The target is Mini-ribonuclease 3 from Eubacteriales, possibly just one domain of it.

Target sequence: MNLNEKQISRERALRLNPLVLAYVGDAVHALWLKSRLAVSSDRKAGALSKISNRLLSARAQSEACDRLSDFFDETEKDVFRRARNCHNNTPAKNATLEQYKKATGLEAVLGFLYVSGDAGRILELLNAAYEKGEEFI

Starting binder: QEEYDYLYRAALAAMIRRLQELAEELEAAKENGDDEEDIDAIEDQRHRYLGYINYFRENGEISEEDRELFEEILRINQSR

A model of the two together, with the target as the first chain:
């Protein structure tokens, strides 16, 4: 069952603000990752928080995005490109502008799939990006 | 309209809550002497959420009430 009781068509989802899609995708990504960390480990909550923060960083999400480089279909590529083009261009010392843009693009794809009701595709992408749990160790 | 309000309001509330949580996490990490990588990961998240809020503010997708709230949050988080 989909958690989003208000799904919309793919056509309508493509017209949403790309950063709203990225916001939704951030929540989807974090839920999936934290759930996997919690069930795969006996670590304390503080350690789980540190691991999740590192894996959800723009640098880590950029690396995850690189692992997906040819995995996106044509619609997902369009969403990715539009979202990375909307990113605020203020640089920070923690990650390059390119890393922030790629993280935003990835999250927008996840948000697009979520609001349009394609949970199966979300799992395909996230499983491919984190194929094994070795990143946690 | 309806989808705008739904997604916009959910995003706003969650970003504000997350920024407050991250500010607390950042303070704790610095007090605990955490590794620079862990501190950087927290600061990265703050920067990304501040960027989203600023984009919404500058592109006219927020109400006047929410704009005042956003400007206050931006001031607090930028004053360091």
């Amino acid at each position: 069952m989909n958690l989003n009781e208000k799904q919309i068509s793919r056509e309508r989802a493509l017209r949403l603000n790309p950063l709203v899609l990225a916001y939704v995708g951030d929540a989807v990504h974090a839920l999936w990752l934290k759930s996997r960390l919690a069930v795969s480990s006996d670590r304390k909550a503080g350690a789980l928080s540190k691991i999740s923060n590192r894996l959800l960083s723009a640098r880590a999400q950029s690396e995850a995005c690189d692992r997906l480089s040819d995995f996106f279909d044509e619609t997902e590529k369009d969403v990715f490109r539009r979202a990375r083009n909307c990113h605020n261009n203020t640089p920070a010392k923690n990650a390059t502008l390119e890393q922030y843009k790629k993280a935003t693009g990835l999250e927008a794809v996840l948000g697009f799939l979520y609001v349009s009701g394609d949970a199966g595709r979300i799992l395909e992408l996230l499983n491919a990006a984190y194929e094994k749990g070795e990143e946690f160790i | 309209q309806e989808e705008y309000d739904y997604l916009y309001r959910a995003a706003l509330a969650a970003m504000i809550r997350r920024l407050q949580e991250l500010a607390e996490e950042l303070e704790a990490a610095k007090e605990n002497g955490d590794d620079e990588e862990d501190i950087d990961a927290i600061e990265d998240q703050r920067h990304r959420y501040l960027g989203y809020i600023n984009y919404f503010r500058e592109n006219g997708e927020i109400s006047e009430e929410d704009r005042e709230l956003f400007e206050e949050i931006l001031r607090i988080n930028q004053s360091r």

Every structure and every change in binding described here comes from computation, not experiment.

## Design 1

Q: The starting binder cannot be placed reliably on the target, so its Tyr6 (helix 1) and Asp44 (helix 2) have no known partners. What does Y6D+D44S do?

A: Predicted affinity rises, and this design becomes the parent for further edits. Ser44 sits against target Ser57 and hydrogen-bonds to the backbone of Ala58, while Asp6 makes no lasting contact. A small hydroxyl plausibly suits this close approach, though the edits are not tested separately.

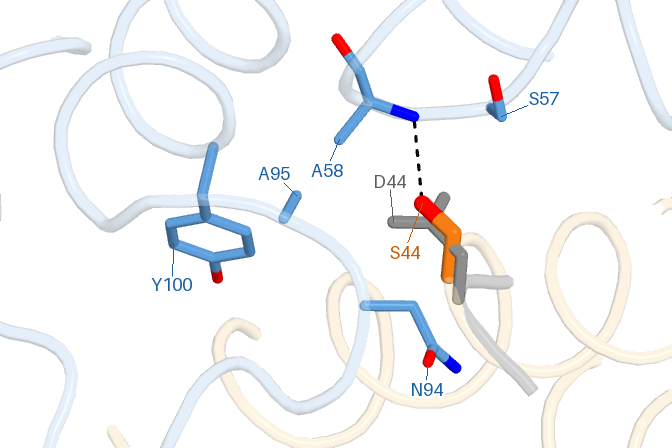
D44S near target Ser57 and Ala58, with the old side chain gray, the new one orange and target residues blue. The close-ups each come from a single predicted structure, whose polar contacts are dashed; the discussion ignores those that don't recur across predictions.

## Design 2

Q: Binder Glu25 (helix 1) hydrogen-bonds to target Asn53, and Glu61 (a loop) to target Asn17. How does E25D+E61W fare?

A: Predicted binding is essentially unchanged, so the parent stays. Asp25 falls short of the target, and Trp61 only grazes Asn17. Both hydrogen bonds seem dispensable, although new contacts from binder Leu7 and Arg48 may compensate.

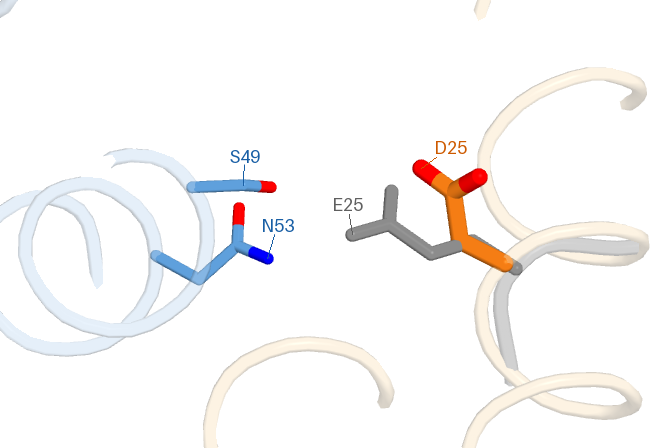
E25D beside target Ser49 and Asn53.

## Design 3

Q: Binder Tyr4, early in helix 1, lies against target Arg12 and hydrogen-bonds to it. What follows from Y4D?

A: The edit is expected to help and is carried forward. Asp4 forms a salt bridge with Arg12. Pairing opposite charges probably outweighs losing the ring, even though binder Tyr49 and Tyr52 give up some packing.

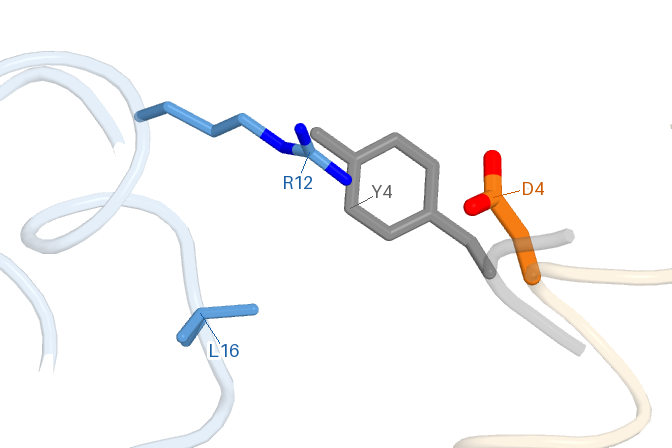
Y4D with target Arg12 and Leu16.

## Design 4

Q: Binder Leu12 (helix 1) has no regular target partner, while His47 (helix 2) rests on target Thr90, Ala92 and Tyr100. What about L12I+H47I?

A: The modelled interface improves, giving a new parent. Ile47 meets target Pro91, Lys93 and Tyr100, and binder Glu43 gains a salt bridge to Lys93. Binder Tyr49 and Tyr52 recover their packing. A branched hydrocarbon may fit this loop better than histidine, though Ile12, still without a partner, could contribute indirectly.

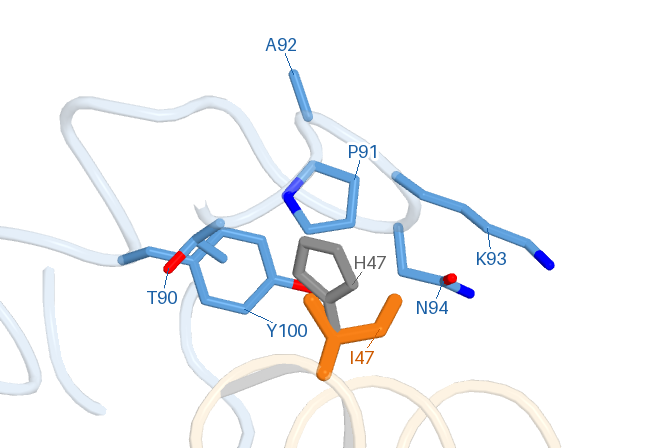
H47I among target Thr90, Pro91, Lys93 and Tyr100.

## Design 5

Q: Binder Arg18 (helix 1) brushes target Asp26. Binder Asp38 (helix 2) lies against target Lys50 and forms a salt bridge with Arg54. What does R18E+D38F do?

A: This design is predicted to bind far worse and is dropped. No dependable complex emerges, so new contacts are unknown. Glu18 could repel Asp26, and Phe38 would bring a bulky ring to a basic patch.

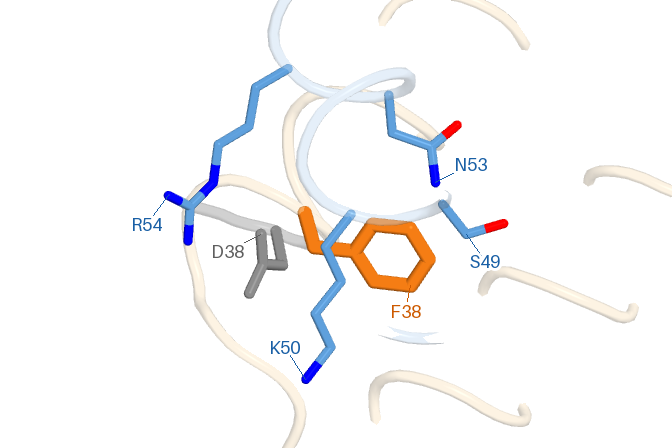
D38F, laid onto the parent's pose, near target Lys50, Asn53 and Arg54.

## Design 6

Q: Binder Ser44 touches target Ser57 and the Ala58 backbone. One turn along helix 2, Arg48 pairs with target Asp26 and leans on Tyr100. How does S44L+R48Q compare with the parent?

A: Predicted affinity falls sharply, and the parent stands. Leu44 touches target Ser57, Arg59 and Ala95, but its side chain cannot hydrogen-bond. Gln48 keeps Tyr100 and loses the salt bridge. Either loss could matter, as could the lost contacts of binder Glu43 and Ile47 with target Lys93.

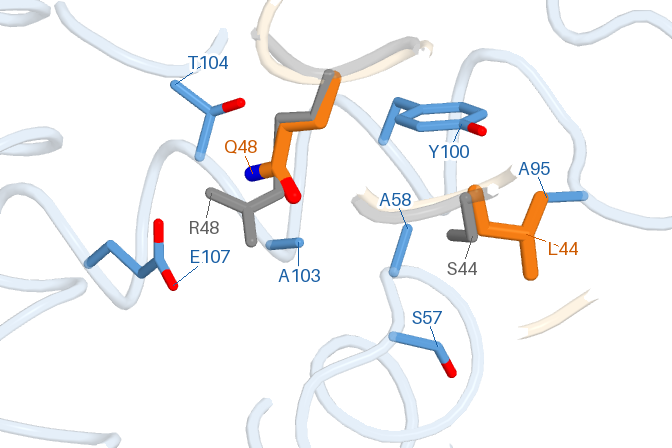
S44L+R48Q with target Ser57, Ala58, Tyr100 and Glu107.

## Design 7

Q: Binder Ala11 (helix 1) sits against target Val20, and binder Arg48 engages target Asp26 and Tyr100. What happens with A11M+R48E?

A: The pair is expected to hurt badly and is discarded. Glu48 lands near target Asp26 and Glu107, probably replacing attraction with repulsion. Met11 reaches Val20 and Tyr23, but binder Met15 loses Val20, so crowding may add to the cost.

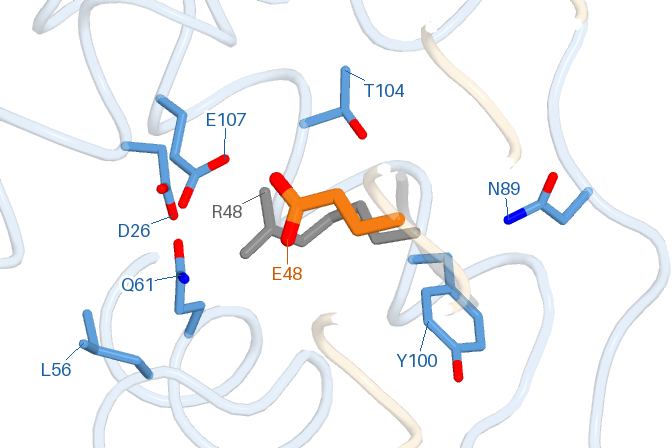
R48E near target Asp26, Tyr100 and Glu107.

## Design 8

Q: In helix 2, binder Ala41 nestles against target Asn53 and Arg54, while Tyr49 contacts target Tyr23 and hydrogen-bonds to Asp26. What is the effect of A41L+Y49H?

A: The modelled interface deteriorates severely, and neither edit is kept. The binder's position becomes uncertain, leaving no contacts to interpret. Leucine may be too large for the space, or histidine too short to replace tyrosine.

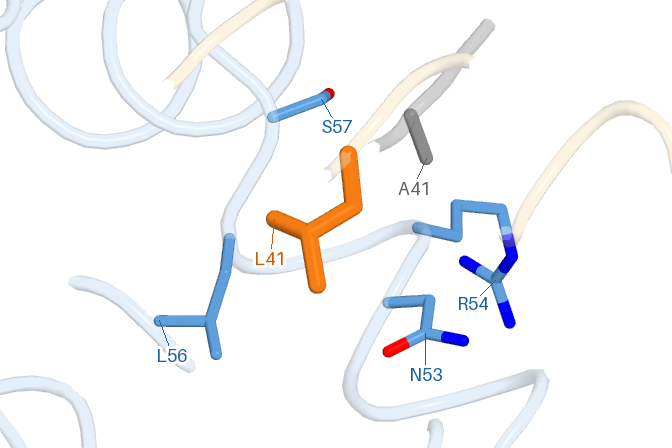
A41L facing target Asn53, Arg54 and Ser57.

## Design 9

Q: Binder Asp34, in the loop before helix 2, forms a salt bridge with target Lys50. Binder Asp38 touches Lys50 and pairs with Arg54. What does D34E+D38P do?

A: Predicted affinity holds about level, and the parent remains. Glu34 preserves the Lys50 bridge. Pro38 leaves the target, and binder Glu37 and Ala41 also lose Arg54, so these Arg54 contacts appear expendable here. Proline is often tolerated near the start of a helix.

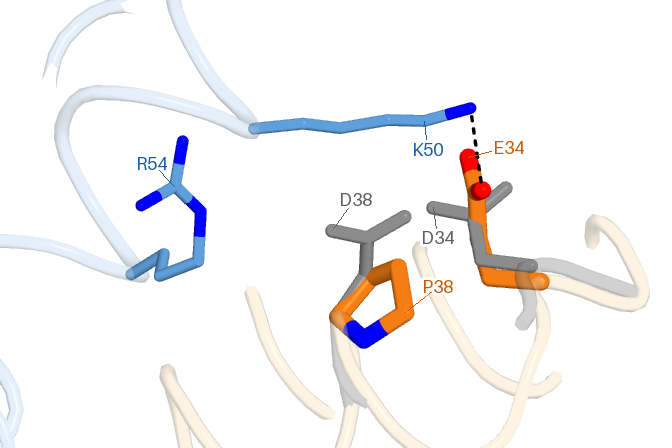
D34E+D38P with target Lys50 and Arg54.

## Design 10

Q: Binder Ala14 (helix 1) touches target Tyr23, and binder Ala41 touches target Asn53 and Arg54. How does A14W+A41S fare?

A: It is predicted to bind much worse and is set aside. Ser41 retains its neighbors, and Trp14 lies against Tyr23 with an added hydrogen bond. However, binder Met15, Tyr49 and Tyr52 lose packing on that same target helix. The large ring may push them away, though a cost from Ser41 cannot be excluded.

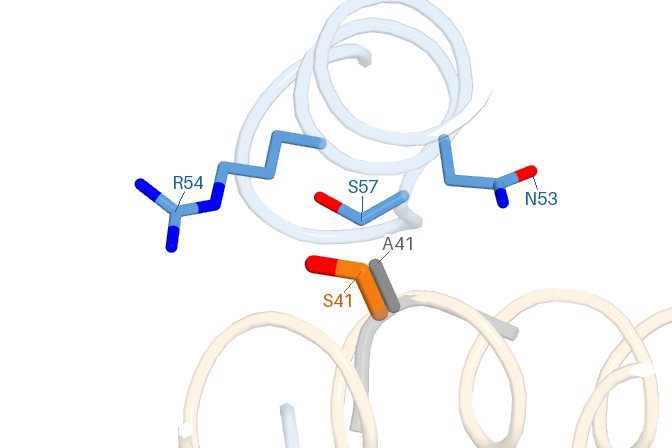
A41S beside target Asn53, Arg54 and Ser57.

## Design 11

Q: Binder Asp38 meets target Lys50 and Arg54, while binder Ser44 meets target Ser57 and Ala58. What comes of D38Q+S44N?

A: Predicted affinity falls steeply, so the parent is retained. Gln38 keeps Lys50 and hydrogen-bonds to target Asn53, while Asn44 trades the Ala58 backbone for target Tyr100. Salt bridges from binder Asp34 and Glu43 disappear. Since Design 9 tolerates losing Asp38, the likelier cause is the longer side chain at one or both positions.

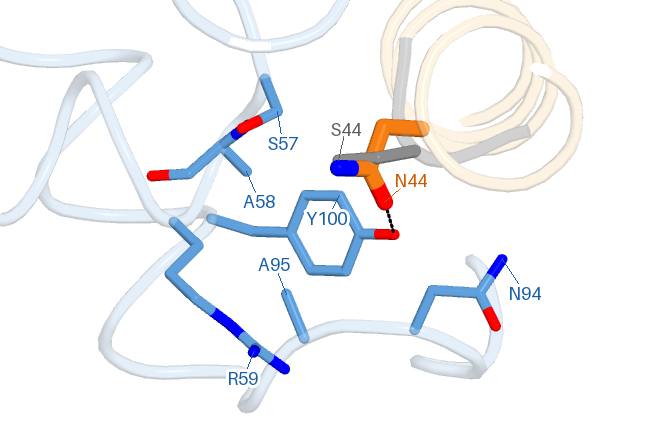
S44N near target Ser57, Ala58 and Tyr100.

## Design 12

Q: Binder Met15, in helix 1, covers target Val20 and Tyr23. What does M15N do?

A: This single edit is expected to hurt greatly and is not kept. Asn15 only skims Tyr23, and binder Tyr8 and Ala11 lose Val20 as well. A short polar side chain apparently cannot fill this hydrophobic patch or keep its neighbors seated.

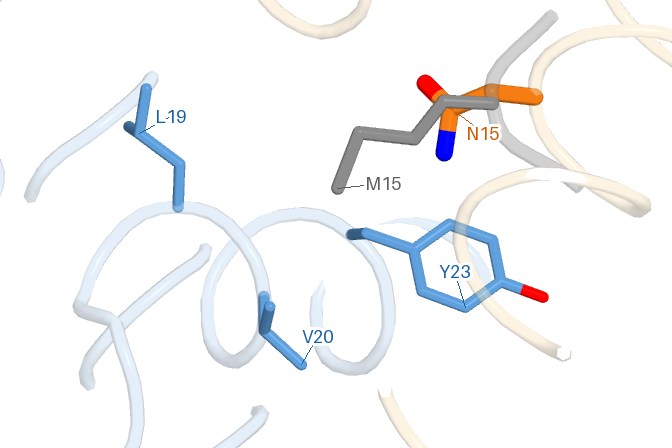
M15N facing target Leu19, Val20 and Tyr23.

## Design 13

Q: In helix 2, binder Gln45 hydrogen-bonds to target Asn53 and touches Leu56, while Gly51 lightly contacts target Asn88 and Thr90. What about Q45T+G51H?

A: The modelled interface is neither better nor worse, and the parent stays. His51 settles against Asn88, Thr90 and Tyr100, but Thr45 loses the hydrogen bond and hardly reaches Leu56. Gains and losses may cancel, or both may be small.

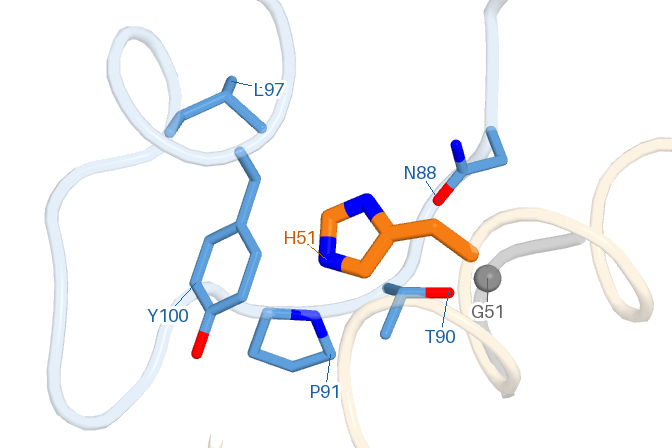
G51H with target Asn88, Thr90 and Tyr100.

## Design 14

Q: Binder Glu25 hydrogen-bonds to target Asn53, and binder Asp38 engages target Lys50 and Arg54. What is the result of E25H+D38E?

A: Binding is predicted to be far worse, and the design is dropped. His25 just brushes Asn53. Glu38 keeps Lys50 but, like Gln38 earlier, bonds to Asn53 instead of Arg54, and binder Asp34 again loses its Lys50 bridge. Extra length at 38 may disturb this patch, though His25 could share responsibility.

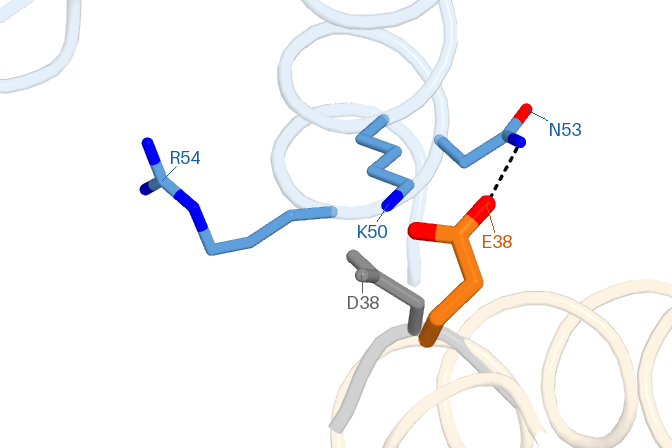
D38E among target Lys50, Asn53 and Arg54.

## Design 15

Q: Binder Ala11 rests on target Val20, and Ile42 (helix 2) makes slight contact with target Asn53. How does A11G+I42F turn out?

A: Predicted affinity falls a long way, leaving the parent in place. The binder has no trustworthy placement. Glycine removes the methyl group facing Val20 and may loosen helix 1, while phenylalanine may crowd its surroundings, but neither effect is isolated.

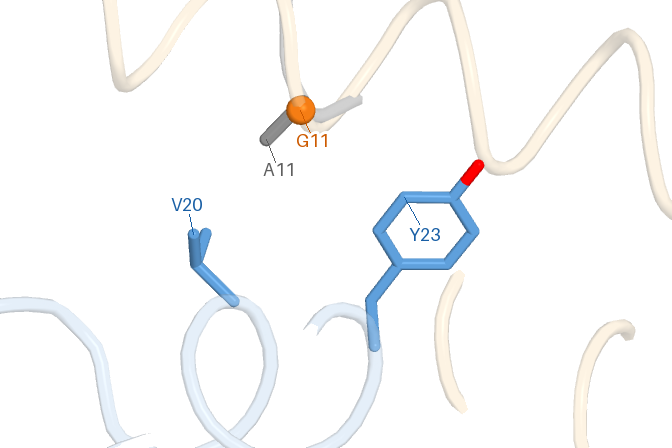
A11G opposite target Val20 and Tyr23.

## Design 16

Q: Binder Glu3 (helix 1) grazes target Lys6 and Arg12. Binder Tyr52 (helix 2) contacts target Leu19, Ala22 and Thr104, hydrogen-bonding to the last. What does E3R+Y52H do?

A: The modelled interface deteriorates, and the edits are discarded. His52 keeps Leu19 and Thr104 and adds a hydrogen bond to target His87, but loses Ala22. Arg3 makes no lasting contact. The smaller ring may fill the site less well, or Arg3 may be unwelcome near basic residues.

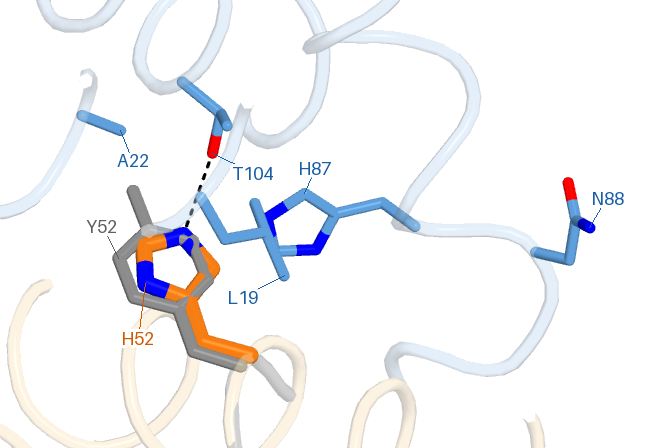
Y52H with target Leu19, Ala22, His87 and Thr104.

## Design 17

Q: Binder Ala14 touches target Tyr23, and binder Glu25 hydrogen-bonds to target Asn53. What follows from A14G+E25Q?

A: This design is predicted to bind better and becomes the parent. Gly14 and Gln25 keep only faint contact with their partners, so their own contacts do not explain the gain. Binder Arg18 now forms a salt bridge with target Asp26, and Ile42 closes on Asn53, perhaps reflecting a small shift in how the helices sit.

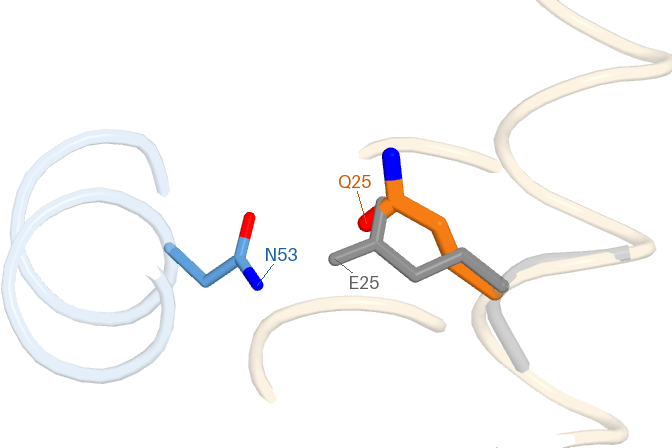
E25Q beside target Asn53.

## Design 18

Q: Binder Glu2, at the start of helix 1, has no consistent partner on the target. What does E2S do?

A: Predicted affinity hardly moves, and the parent is kept. Ser2 also stays clear of the target, which probably explains the tolerance. Binder Glu37 gains a salt bridge to target Arg54 without evident benefit.

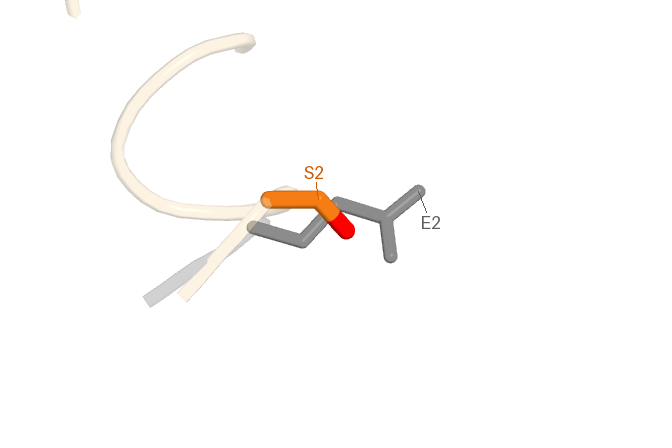
E2S, with no target residue close enough to be drawn.

## Design 19

Q: Binder Leu7 (helix 1) lies against target Leu16, and binder Tyr49 contacts target Tyr23 and hydrogen-bonds to Asp26. How does L7I+Y49V fare?

A: The pair is expected to hurt and is not adopted. Ile7 only skims target Arg12, Leu16 and Val20, while Val49 loses touch with the target. Binder Arg48 also loses target Tyr100. Valine probably lacks the reach and hydroxyl this site suits, though looser packing at 7 may contribute.

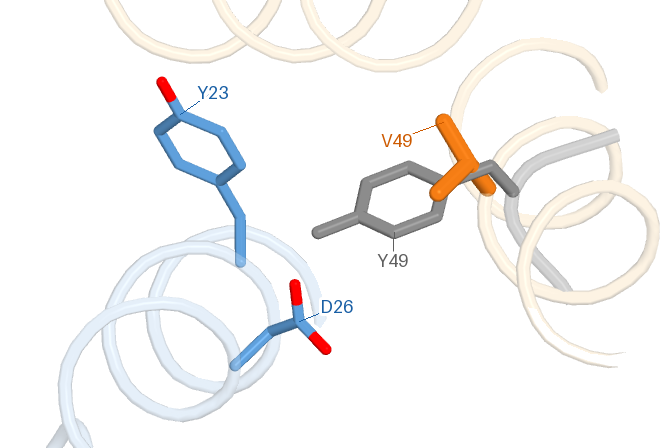
Y49V facing target Tyr23 and Asp26.

## The final design

Design 17 is the best overall, carrying Y4D+Y6D+L12I+A14G+E25Q+D44S+H47I. It is predicted to bind far better than the starting binder, with a confidently modelled interface.

Final binder: QEEDDDLYRAAIAGMIRRLQELAEQLEAAKENGDDEEDIDAIESQRIRYLGYINYFRENGEISEEDRELFEEILRINQSR

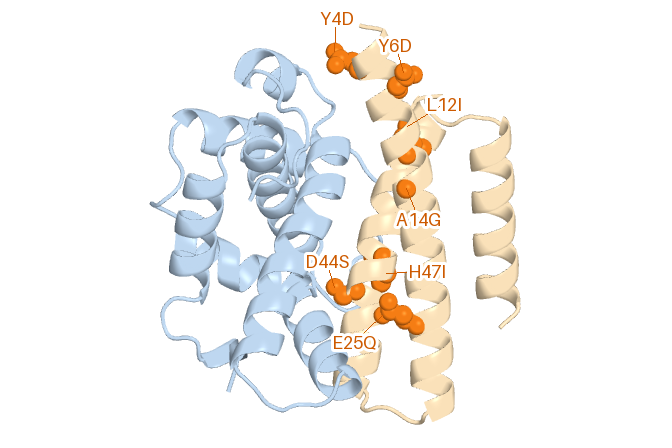
The final complex, with the target pale blue, the binder pale orange and side chains that differ from the start as orange spheres.

## What this target wants

The predictions favor hydrophobic cover for target Leu16, Leu19, Val20, Ala22 and Tyr23. Binder Leu7, Tyr8, Ala11, Met15, Tyr49, Tyr52, Tyr55 and Phe56 provide it, with the clearest evidence for Met15. The tyrosines at 49 and 52 also hydrogen-bond to target Asp26 and Thr104, and designs that shorten them are predicted to bind worse.

Around this patch, the predictions favor complementary charge: binder Asp4 at target Arg12, binder Arg18 and Arg48 at target Asp26, and binder acids at 34 and 43 for target Lys50 and Lys93. Only Asp4 is tested alone. Close approaches appear to suit small binder residues, namely Ala11, Gly14, Ala41 and Ser44, whose hydroxyl can reach the target's Ala58 backbone. Binder Ile47 offers a nonpolar surface to target Lys93 and Tyr100.

The predictions argue against a short polar residue at binder position 15. Less certainly, because the edits come in pairs, they disfavor acids at 18 or 48, bulk at 11, 14, 41 or 44, and longer side chains at 38. Added contacts alone are a poor guide, since several designs gain some while their predicted affinity falls.